# An antibody Fv against a helix-turn-helix protein

The target was a helix-turn-helix domain-containing protein from Ruthenibacterium lactatiformans, possibly just one domain of it. The site was mostly helical and centred on a stretch near the N-terminus, together with the C-terminal end of the chain.

Target sequence: MDWDKVIRTNIRYIIKDKGFVQKAVACRAGYSKQTFNNMLTGRRIIRADEIPRIAGALGCDSKDLYAPPKESAV

Starting Fv: VH: EVKLEESGAELVRPGASVTLSCAASGFTFTDNYMHWVKQPPVGGLEWIGTLYPKNGDTAYNQNFKGRATLTADKSSSTAYMELRSLTSEDSAVYYCTRQLVRSSSSSSFGSLSYWGQGTSVTVSS VL: DIQMTQSPSSLSASLGGKVTITCQSSQDIDFVLGWYQHKPGKGPRLLIHYSELSQPDIPSRFSGSGSGRDYSFSISNLEPEDTATYYCLQPDRKSVTFGAGTKLELK

Residues are numbered sequentially along each chain, without an antibody numbering scheme. All structures and binding outcomes here were computed; none was measured. Each step made one mutation in the incumbent, the best design up to then, and was compared with it.

## CDR-L1 and CDR-H3

Step 1 was light-chain F31->Y, at a ring that lay against target R12 and Y13. The variant was predicted to bind worse. The tyrosine kept R12 but left Y13, and the salt bridge to R12 passed from light-chain D30 to E52. The ring may have given up packing without finding a replacement.

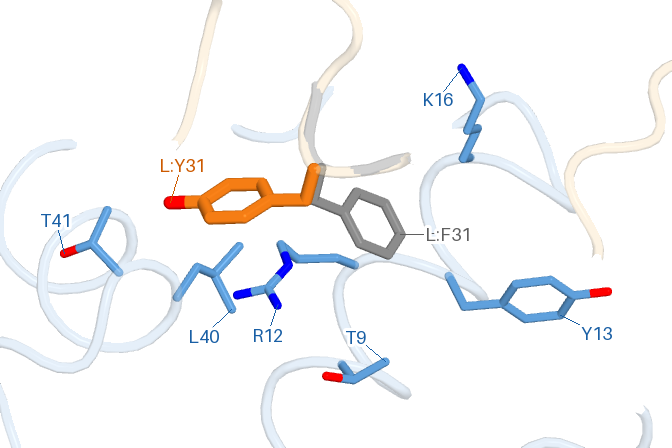
Light-chain F31->Y near target R12 and Y13, with the old side chain in gray, the new one in orange and target residues in blue. Each close-up shows one of several predicted models, with close polar atoms joined by dashes; only those that persist from model to model count as bonds in the text.

Step 2, heavy-chain S111->K, replaced a serine that only grazed target E71. The predicted effect was strongly negative, and the complex could not be modelled with confidence. Lysine can pair with glutamate, but its long side chain may not have fitted here.

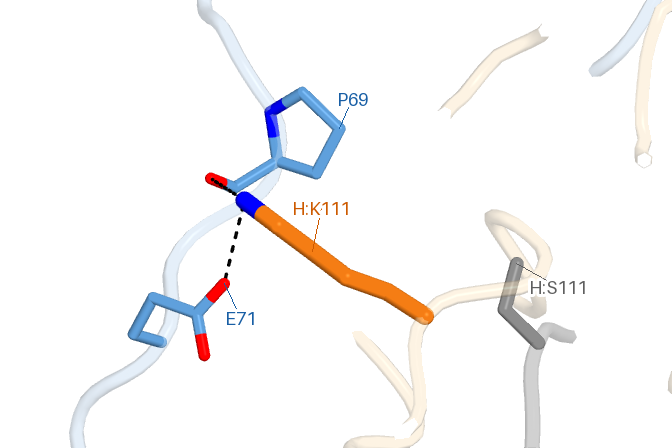
Heavy-chain S111->K with target P69 and E71.

Step 3 gave the same serine beside target E71 an extra methyl group, through heavy-chain S111->T. Predicted binding was about unchanged, so the starting design stayed the incumbent. The threonine rested against E71 and hydrogen-bonded to it through its own backbone. Heavy-chain R98 gained a bond to the E71 backbone, while heavy-chain L100 lost target K70, and these shifts may have cancelled out.

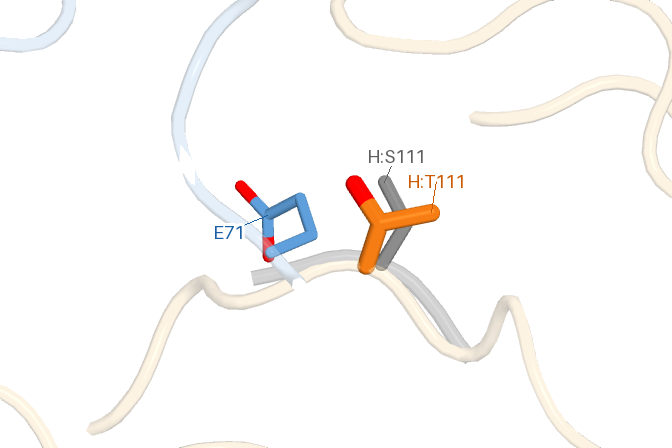
Heavy-chain S111->T beside target E71.

In step 4, light-chain V32->P changed a residue that sat against target K16. This design was inferior by the score. Proline still touched K16, so the contacts did not explain the drop; its rigid backbone may have suited the loop less well.

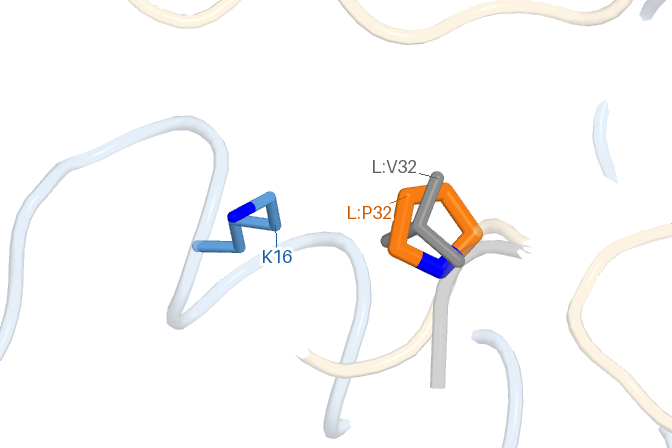
Light-chain V32->P beside target K16.

## CDR-L2 and the neighbouring CDR-L1

Step 5 was light-chain L53->F. The leucine nestled among target K5, V6, T9 and P69, where the two parts of the site met. The mutant was predicted to bind far worse and had no reliable modelled position on the target. A flat, bulky ring was probably a poor match for that space.

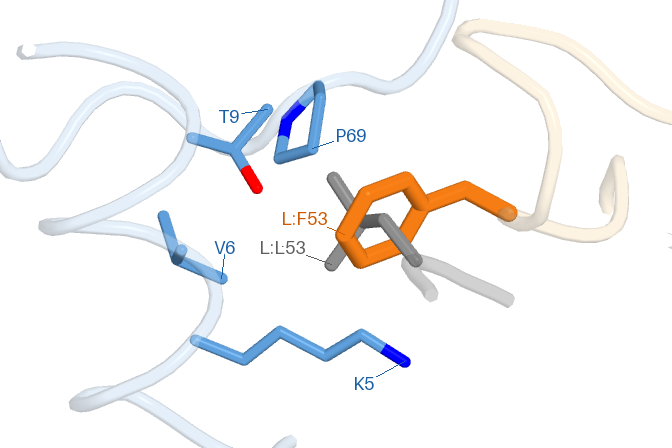
Light-chain L53->F among target K5, V6, T9 and P69.

Step 6, light-chain L53->N, put a polar amide into the same cluster of target residues. By the score it was greatly inferior, and its binding arrangement was also uncertain. Asparagine is branched like leucine and only a little smaller, which suggested that nonpolar character mattered as well as shape.

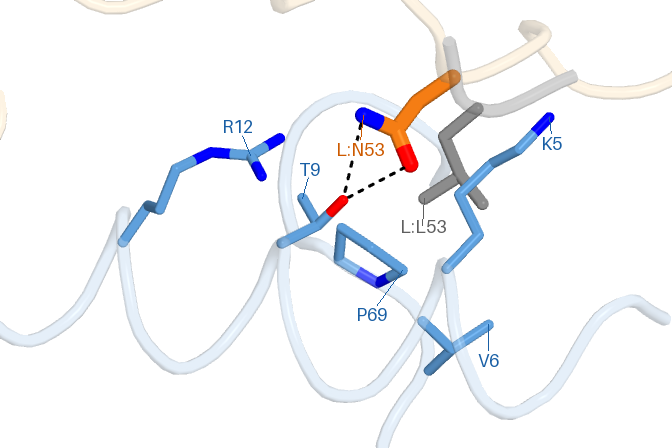
Light-chain L53->N with target K5, V6, T9, R12 and P69.

Step 7 made light-chain Y50->W. The tyrosine touched target T9, Y13, P69 and E71, and hydrogen-bonded to E71. The predicted effect was negative. Tryptophan kept T9 and Y13 but exchanged P69 and E71 for R12 and K16. New contacts elsewhere, including a hydrogen bond from heavy-chain S111 to E71, apparently did not make up for a residue that had spanned both parts of the site.

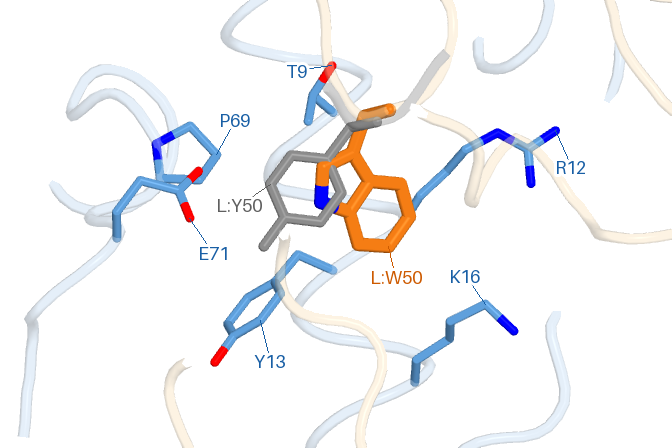
Light-chain Y50->W with target T9, R12, Y13, K16, P69 and E71.

Step 8, light-chain F31->W, returned to the phenylalanine on target R12 and Y13. This variant was predicted to bind better and became the incumbent. The tryptophan lay on R12 and reached target L40. Light-chain D30 gained packing on K16, and the backbone of light-chain Y50 bonded to R12. As with tyrosine in step 1, the ring left Y13 and light-chain E52 took over the R12 salt bridge from D30, so those shifts could not explain the gain. The larger ring's reach to hydrophobic L40 was a likelier cause.

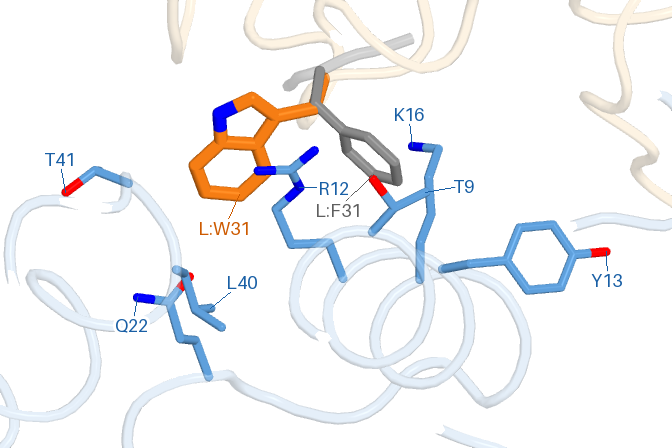
Light-chain F31->W near target R12, Y13 and L40.

## CDR-H3 against target E71 and Y13

Step 9 was heavy-chain S111->L. In the incumbent, which now carried light-chain W31, this serine touched target E71 and bonded to it through its own backbone. The mutant was far inferior by the score. Leucine hardly met E71, heavy-chain R102 lost its salt bridge to that glutamate, and heavy-chain L100 lost target K70. Together with the lysine and threonine results, this suggested room for only a small side chain.

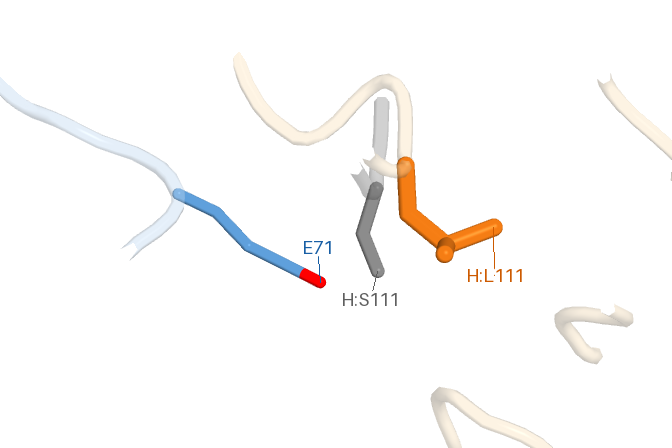
Heavy-chain S111->L beside target E71.

In step 10, heavy-chain F109->H altered a ring that covered target Y13, K16 and D17. The variant was predicted to bind worse. Histidine held on to Y13 and K16 but not D17, and light-chain Q55 lost its hydrogen bond to target S72. The smaller, more polar ring probably covered this surface less well.

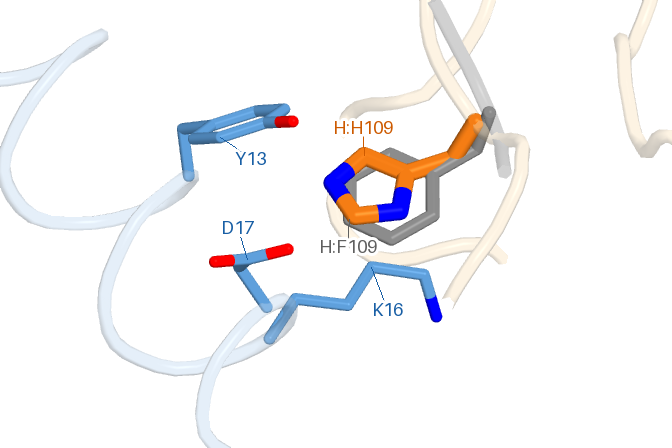
Heavy-chain F109->H against target Y13, K16 and D17.

Step 11, heavy-chain F109->S, removed the ring from those same target residues altogether. Here the predicted effect was large and negative. Serine made no lasting contact with the target. Heavy-chain S108 picked up D17, but heavy-chain R102 and light-chain Y50 lost their polar links to E71. The trend from phenylalanine through histidine to serine suggested that a broad nonpolar face helped to seat the Fv.

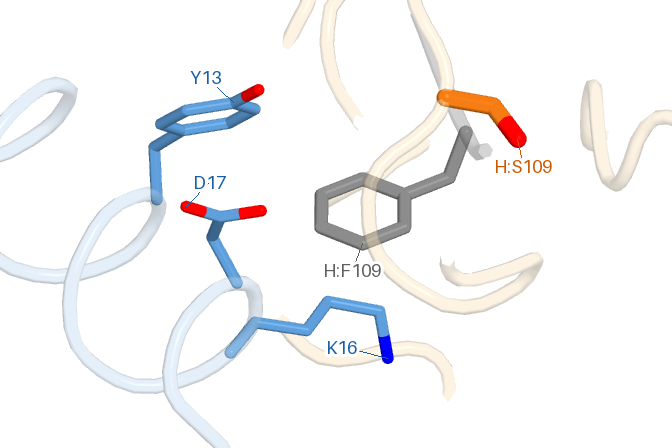
Heavy-chain F109->S with target Y13, K16 and D17.

## The light-chain loops

Step 12 tried light-chain L53->M at the leucine among target K5, V6, T9 and P69. It was predicted to bind much worse, with no dependable model of the complex. Methionine is hydrophobic and similar in volume, but unbranched and flexible, so hydrophobicity alone did not seem to be enough.

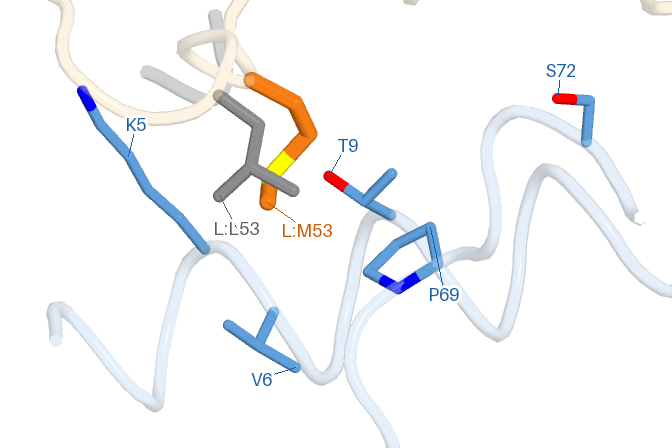
Light-chain L53->M with target K5, V6, T9, P69 and S72.

Step 13, light-chain V32->Y, enlarged the valine that touched target K16. The result was inferior by the score. Tyrosine lay on Y13 instead, while heavy-chain F109 lost both Y13 and K16 and heavy-chain R102 lost its E71 salt bridge. The new ring may have crowded F109 off its patch.

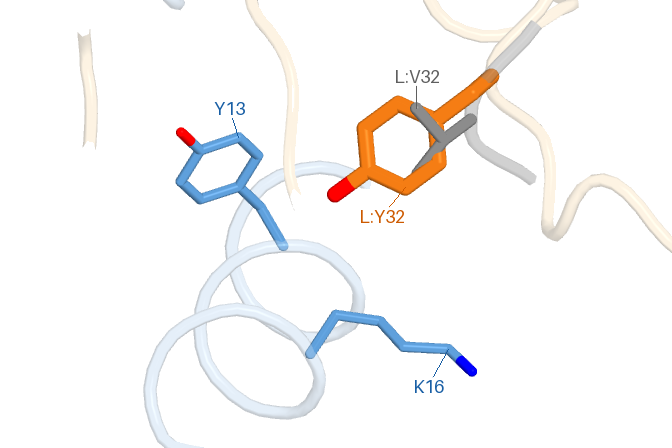
Light-chain V32->Y near target Y13 and K16.

Step 14 repeated light-chain L53->F, now alongside W31, with the leucine still contacting target K5, V6, T9 and P69. The predicted effect was again strongly negative, and the placement of the Fv was uncertain. The change in CDR-L1 had apparently made this spot no more tolerant of a ring.

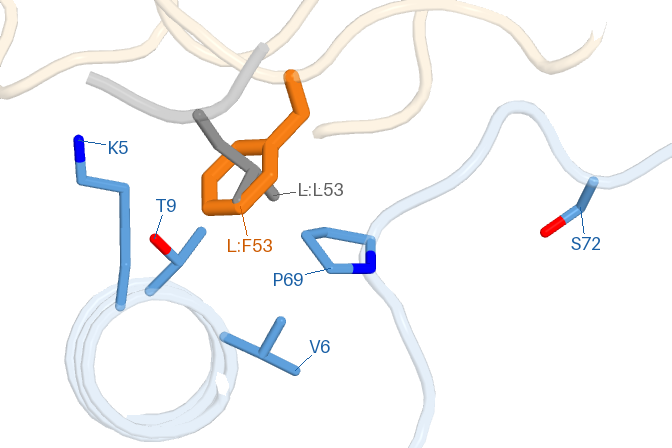
Light-chain L53->F with target K5, V6, T9, P69 and S72.

Step 15 was light-chain D30->W, replacing an aspartate that touched target K16 and formed a salt bridge with it. The design was superior by the score and became the incumbent. Tryptophan spread across target R12, I15, K16, Q22 and L40 and hydrogen-bonded to the R12 backbone. Light-chain W31 gained target T41 and heavy-chain S107 bonded to Y13, although the light-chain Y50 backbone bond to R12 was lost. Covering I15, L40 and the aliphatic stems of the basic residues probably outweighed the lost charge pair.

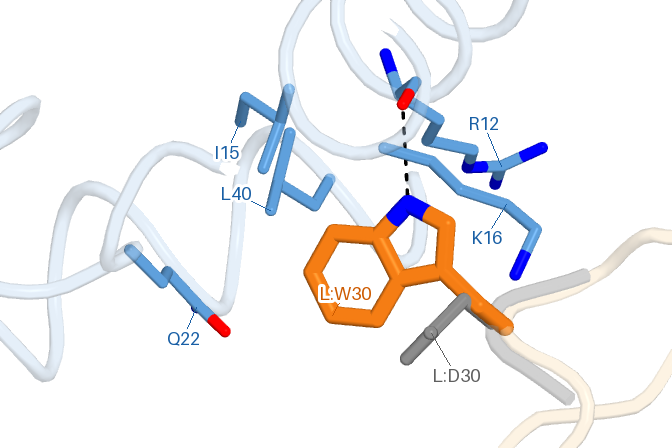
Light-chain D30->W against target R12, I15, K16, Q22 and L40.

## The interface as a whole

The best design carried light-chain D30->W/F31->W with an unchanged heavy chain. It was predicted to bind far better than the starting Fv, and its interface was modelled with confidence.

Final Fv: VH: EVKLEESGAELVRPGASVTLSCAASGFTFTDNYMHWVKQPPVGGLEWIGTLYPKNGDTAYNQNFKGRATLTADKSSSTAYMELRSLTSEDSAVYYCTRQLVRSSSSSSFGSLSYWGQGTSVTVSS VL: DIQMTQSPSSLSASLGGKVTITCQSSQDIWWVLGWYQHKPGKGPRLLIHYSELSQPDIPSRFSGSGSGRDYSFSISNLEPEDTATYYCLQPDRKSVTFGAGTKLELK

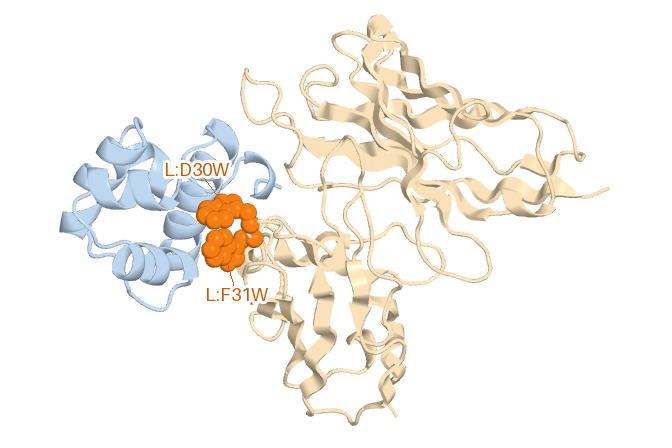
The final complex, with the target in pale blue, the Fv in pale orange and the side chains of light-chain D30->W/F31->W as orange spheres.

The predictions favored tryptophans at light-chain 30 and 31, covering the target patch formed by R12, I15, K16, Q22, L40 and T41. They also favored keeping light-chain L53 among target K5, V6, T9 and P69, light-chain Y50 reaching from target Y13 to E71, and heavy-chain F109 over target Y13, K16 and D17. Compact side chains suited light-chain 32 (valine) and heavy-chain 111 (serine or threonine). Salt bridges from heavy-chain R102 to target E71 and from light-chain E52 to target R8 and R12 were present in the final model, though neither binder residue was mutated.

The changes most disfavored by the predictions were an aromatic, polar or unbranched replacement for light-chain L53, a longer side chain at heavy-chain 111, and loss of the ring at heavy-chain 109. Less severe but still unfavorable were histidine at heavy-chain 109, tyrosine at light-chain 31 or 32, proline at light-chain 32 and tryptophan at light-chain 50. Among the positions tried, extra aromatic bulk was favored only where it reached the surface around target L40.